Reshaping a minibinder against a DUF7352 domain

A phenylalanine sits beside a proline on a loop of the target, a DUF7352 domain-containing protein from Gammaproteobacteria. Together with neighboring strands, this loop forms the site for a 78-residue, three-helix minibinder.

Target sequence: MKTIHQYQLANDKQVTSLALREGFRIVRCEYVVAQKRVYLWVEEPLKIDLPVSEHQFMVVGSGVPVPVSHCYVDTAVDPFGPEAFHVYQVVNNAASATDEERSVHRPPAESALRLSA

Starting binder: GGELRRLSERIQRENERPDRPAMREISAGHSVAELKRYLANNRAMLRYYAGDPKLAHTYRFYIRVFEEVIREKERAQQ

A model of the two together, with the target as the first chain:
């Protein structure tokens, strides 16, 4: 037994953590105009004995740089404008996060890369 | 059977478009002239992204919704 769940993702540059059951499959994303949010459709097993783990996603606009470690998922588009919203799965490589960046007083590496590109 | 599976897969794809009612309601709040501009833009984007099956599918859906709402608004004004 399995089903499709929908999850609202945070706005630009904010990370959304989803608790997903092992065996999940990302179906697609979509921009929901009424909510001004990107939603993610995920197919999940209904077996309650399967483990659940955290998976992190972010939404960025076109031309916004992201760390090379992040994995592209899907693109949602606004039917009323030219805007495209690209969903990436956040992969936290230790090389991209330094001790100074953990202090949160500097832009995160993804924010700094986006501003300088 | 293949026919039952194929029908089930089509119904599932259509049900994966939960944005349709909200998009129709928002579109109804726009003028016919504005909707025709959005329709033209979406048709141009479909041509541009014709090689991307996911985006092309999305733009075909948007085009269908805009066409439906335009027809409904034009009939209501007659």
């Amino acid at each position: 037994m399995k089903t499709i769940h929908q999850y609202q993702l945070a706005n630009d540059k904010q990370v959304t953590s989803l608790a997903l059951r092992e065996g999940f499959r990302i179906v697609r994303c979509e921009y929901v105009v009424a909510q001004k949010r990107v939603y993610l459709w995920v197919e999940e097993p209904l077996k309650i004995d399967l483990p659940v783990s955290e998976h992190q996603f972010m939404v960025v606009g076109s031309g916004v740089p992201v760390p090379v470690s992040h994995c592209y998922v899907d693109t949602a588009v606004d039917p009323f404008g030219p805007e495209a919203f690209h969903v990436y799965q956040v992969v936290n490589n230790a090389a991209s996060a330094t001790d100074e960046e953990r202090s949160v007083h500097r832009p995160p590496a993804e924010s700094a890369l986006r501003l300088s590109a | 059977g293949g026919e039952l599976r194929r029908l089930s897969e089509r119904i599932q794809r259509e049900n994966e478009r939960p944005d349709r009612p909200a998009m129709r309601e928002i579109s109804a709040g726009h003028s016919v002239a504005e909707l025709k501009r959005y329709l033209a833009n979406n048709r141009a984007m479909l041509r541009y992204y014709a090689g991307d099956p996911k985006l092309a599918h999305t733009y075909r859906f948007y085009i269908r919704v805009f066409e439906e709402v335009i027809r409904e608004k034009e009939r209501a004004q007659q």

All structures here are computational predictions, and every outcome is calculated from their interfaces rather than measured. Each step alters the parent sequence, meaning the best design so far, and is judged against it.

Step 1 makes the binder changes R17->H, T58->H and F66->D, and the modelled interface deteriorates sharply. In the parent, R17 forms a salt bridge with target E30, T58 grazes target V77, and F66 lies against target P79 and F80. The variant cannot be placed reliably, but a carboxylate seems a poor match for that nonpolar pair.

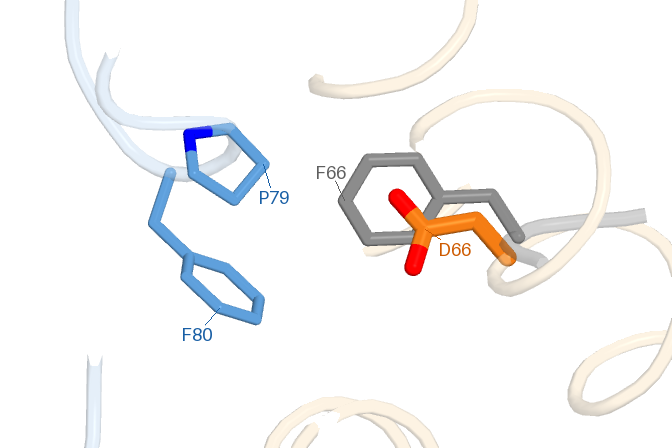
F66->D overlaid on the parent's pose near target P79 and F80, with the old side chain gray, the new one orange and target residues blue. In every panel, a dashed line is a polar contact in that particular model; some don't hold up in repeat predictions, and the text doesn't count them.

With Y59->F, Y62->H and F66->I in helix 3, the modelled interface deteriorates in step 2. F59 still meets target V77, but H62 lacks the tyrosine's hydrogen bond to that valine's backbone. The pose shifts, and both position 66 and binder H30 lose target F80, suggesting a looser hold on the loop.

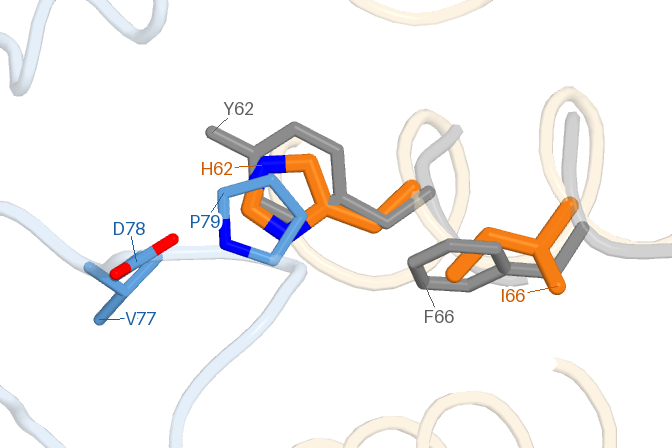
Y62->H and F66->I near target V77, D78 and P79, with the parent overlaid on the new pose.

Step 3 tries E16->R and K54->P, and the modelled interface deteriorates. E16 has no stable target contact in the parent, and K54 only brushes target D74. No dependable pose emerges to explain the result, though proline may disturb helix 3.

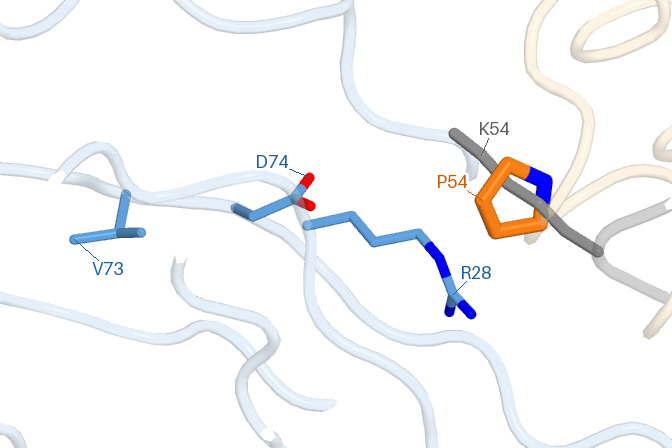
K54->P near target R28, V73 and D74.

I26->K and L55->F, in step 4, bring a large deterioration. The parent's I26 nestles against target V33, A34 and F80, while L55 rests on target T75. The new pose is uncertain, but lysine would put a charge in a hydrophobic patch.

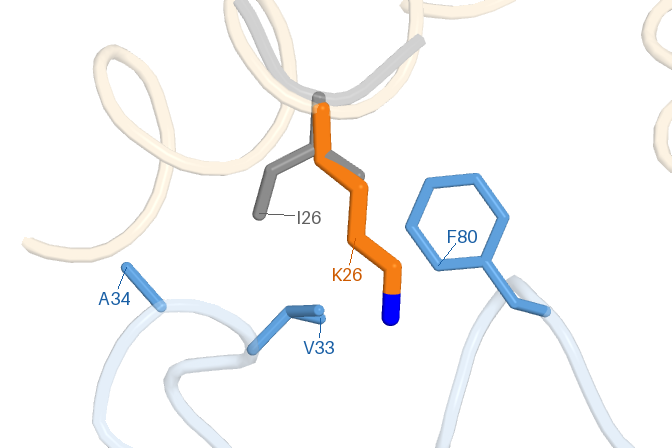
I26->K overlaid on the parent's pose near target V33, A34 and F80.

Step 5 combines I26->A, N42->S and F66->L, and the modelled interface deteriorates greatly. All three original residues hold the target's loop, N42 through a hydrogen bond to the backbone of P79. Smaller side chains may fall short of it, although there is no trustworthy pose to check.

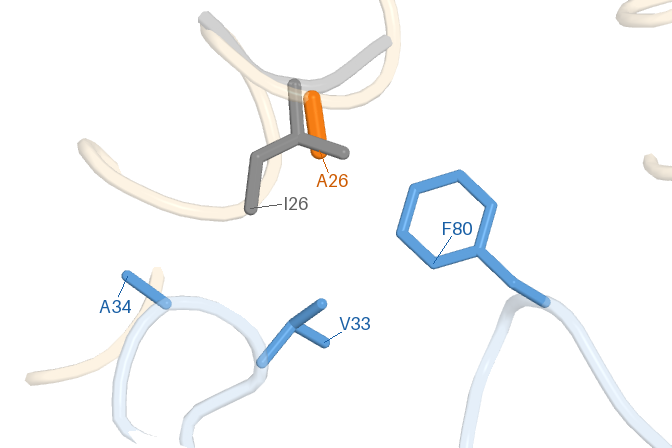
I26->A overlaid on the parent's pose beside target V33, A34 and F80.

Under E16->Q and I26->K, in step 6, the modelled interface deteriorates. Placement is again uncertain. Since E16 has no regular target partner, lysine in the nonpolar patch is the likelier cause, though it is not tested alone.

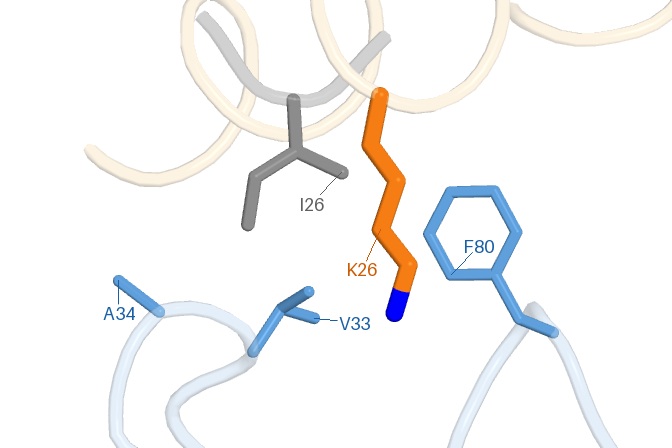
I26->K near target V33, A34 and F80.

Step 7 introduces D19->N and R37->A, and the modelled interface improves greatly. D19, in helix 1, sits near the like charge of target E30. Neutral N19 instead hydrogen-bonds to the backbone of target Y31 and V33 and leans on V33. The pose shifts, bringing binder A22 onto target A34 and binder L55 onto target V77. Trading repulsion for hydrogen bonds plausibly helps, though position 37, which has no lasting target contact, may contribute indirectly. Both changes enter the parent sequence.

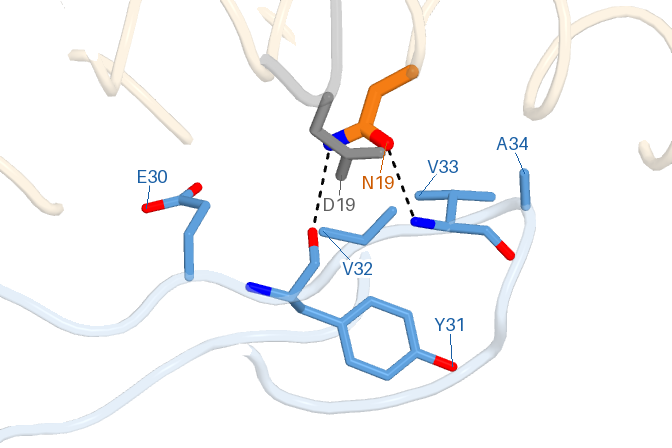
D19->N near target E30, Y31, V32, V33 and A34.

In step 8, I26->L and Y62->L make the modelled interface deteriorate severely. L26 retains target F80, but L62 keeps only target P79, giving up both packing and the hydrogen bond at V77. Binder L55 also leaves V77 as the pose moves. As in step 2, the tyrosine's reach and hydroxyl appear valuable.

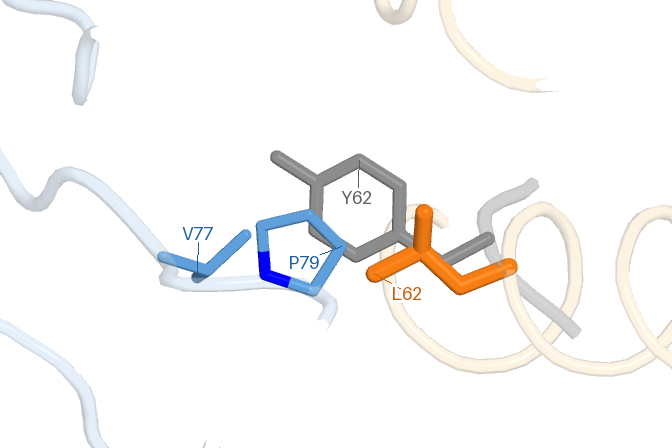
Y62->L near target V77 and P79, with the parent overlaid on the new pose.

Step 9 brings E3->N, Q12->L and I26->V, and the modelled interface deteriorates. Position 3 has no consistent contact either way, and V26 still touches target F80, but L12 loses the glutamine's contact with target R28. In the shifted pose, binder R17 approaches that arginine, so repulsion may offset contacts gained nearby.

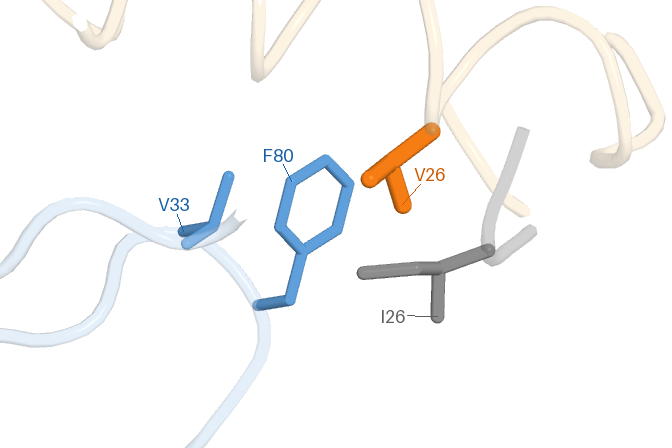
I26->V near target V33 and F80.

After L55->I and F66->I in step 10, the modelled interface deteriorates steeply. Position 55 slips from target V77 to T75, and I66 loses the hold on target P79 and F80. Isoleucine is hydrophobic too, but apparently cannot match the ring's reach.

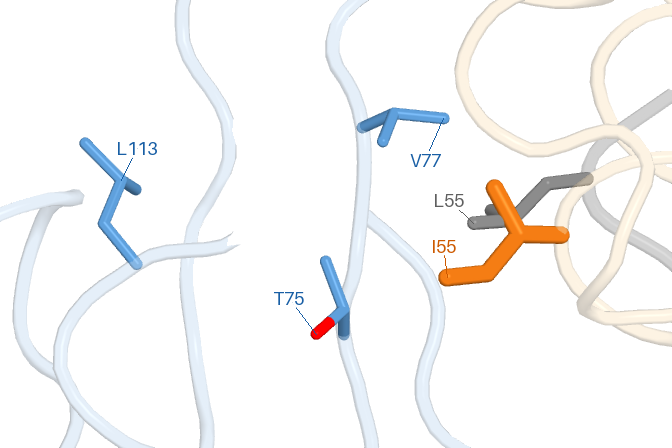
L55->I near target T75, V77 and L113.

Step 11 pairs N19->F with H30->K, and the modelled interface improves. F19 surrenders the backbone hydrogen bonds and merely skims target Y31 and V32, while position 30 has no firm contact before or after. These local contacts do not explain the gain. It may arise elsewhere, as binder N15 hydrogen-bonds to target E30, and binder I26 and K54 settle against target V33 and D74, respectively. Both changes are carried forward.

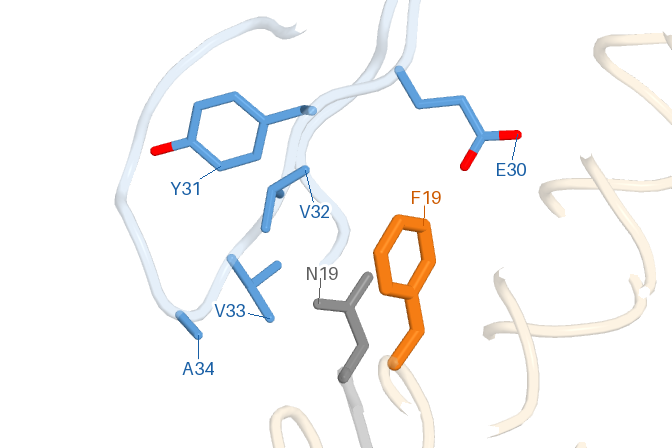
N19->F near target E30, Y31, V32, V33 and A34.

M23->F and M45->L leave the modelled interface essentially unchanged in step 12. F23 keeps target F80 but loses P79, and L45 touches target L113 as methionine does. Binder K30 gains target F80 while binder Y62 loses packing against target V77. Gains and losses may cancel, and the parent sequence stays.

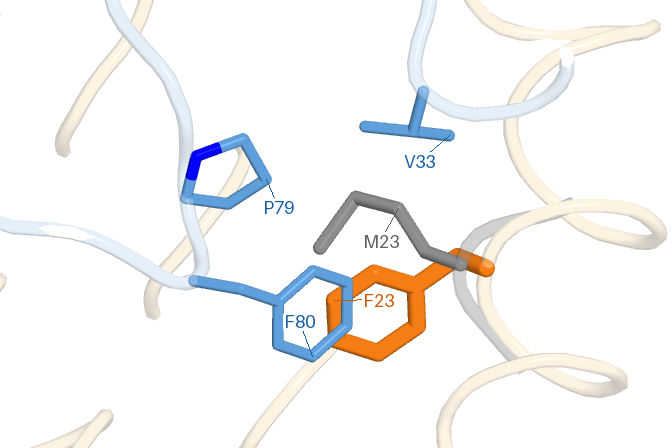
M23->F near target V33, P79 and F80.

Step 13 tests S8->A and I11->F in helix 1, and the modelled interface deteriorates heavily. Alanine has no hydroxyl, and the serine's hydrogen bonds to target R28 vanish. I11 fits among target I4, V27, R28 and W41, whereas F11 meets only the last two. Binder L4 and L7 also lose target V27, as though the bulkier ring props the helix away.

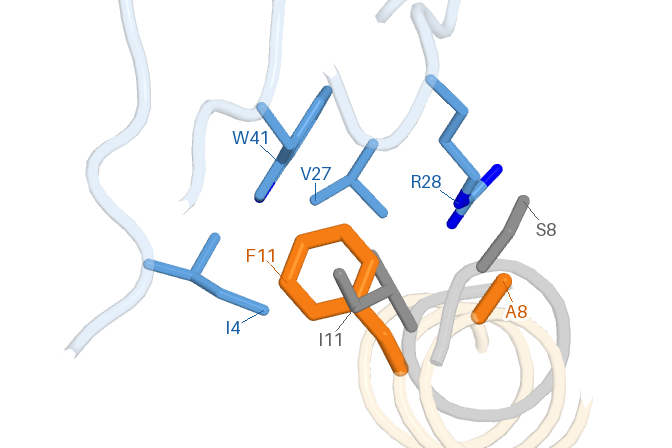
I11->F and S8->A near target I4, V27, R28 and W41.

With I11->W, G51->Y and Y59->I in step 14, the modelled interface deteriorates. W11 reaches only target W41, Y51 finds no stable partner, and I59 keeps target V77. The pose shifts and binder L4 and L7 again lose their packing, reinforcing the suspicion that position 11 has little room.

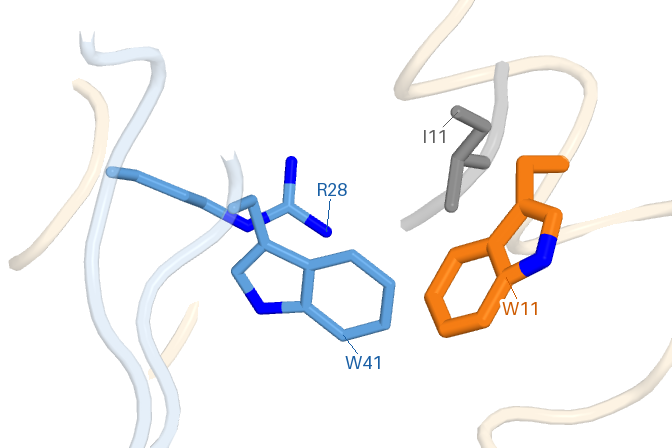
I11->W near target R28 and W41, with the parent overlaid on the new pose.

Step 15 makes F19->Y and K54->T, and the modelled interface holds about level. Y19 adds a hydrogen bond to the backbone of target Y31 and contacts target V33 and P79. T54, however, forfeits the lysine's salt bridge with target D74 and its hydrogen bond to the backbone of target T75. The effects may balance, and neither change is kept.

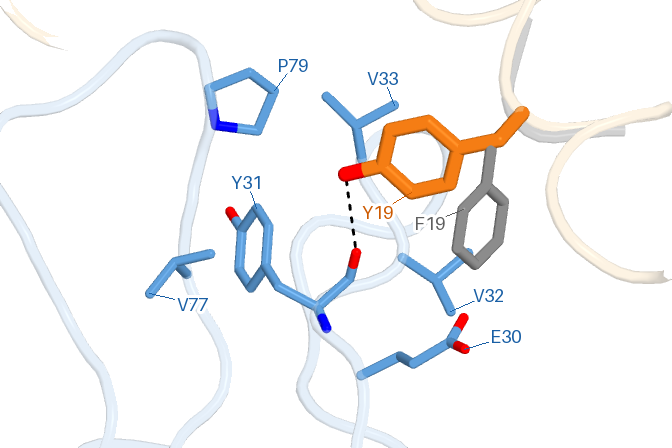
F19->Y near target E30, Y31, V32, V33, V77 and P79.

With F19->N, P21->I and D52->S in step 16, the modelled interface improves. N19 recovers its hydrogen bonds to the backbone of target Y31 and V33, and binder A22 meets target V33 and A34. Positions 21 and 52 have no persistent target contact before or after, though removing proline might steady helix 1. Because the opposite swap at 19 also accompanies an improvement, asparagine cannot take the credit alone. All three changes are kept.

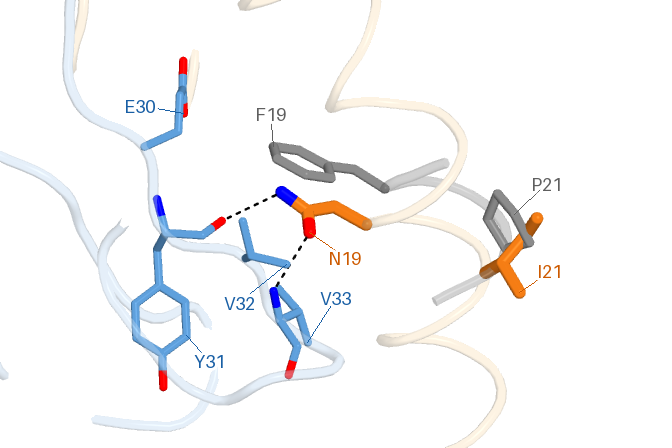
F19->N and P21->I near target E30, Y31, V32 and V33.

This design is the best overall, carrying D19->N, P21->I, H30->K, R37->A and D52->S. Its modelled interface is greatly improved over the start and is predicted with confidence.

Final binder: GGELRRLSERIQRENERPNRIAMREISAGKSVAELKAYLANNRAMLRYYAGSPKLAHTYRFYIRVFEEVIREKERAQQ

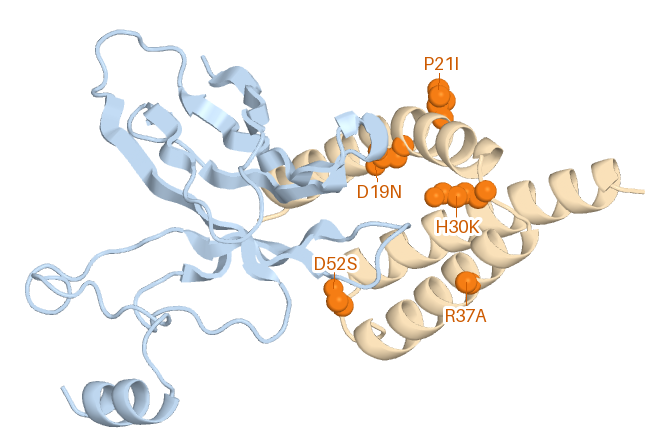
The final complex, with the target pale blue, the binder pale orange and side chains that differ from the start as orange spheres.

The predictions favor a binder that covers target V77, P79 and F80 with nonpolar side chains: phenylalanine at binder position 66, isoleucine at 26, and tyrosine at 62, whose hydroxyl can also reach the target's backbone. Neutral amides at 19 and 42 supply further backbone hydrogen bonds, although aromatic rings are also tolerated at 19. Along the target's strands, the models prefer binder S8 beside target R28, a compact I11 against target V27 and W41, and K54 paired with target D74. They argue against an acid at 19 or 66, lysine at 26, large rings at 11, and smaller residues at 62 or 66. Since every step combines changes, each of these preferences remains an inference.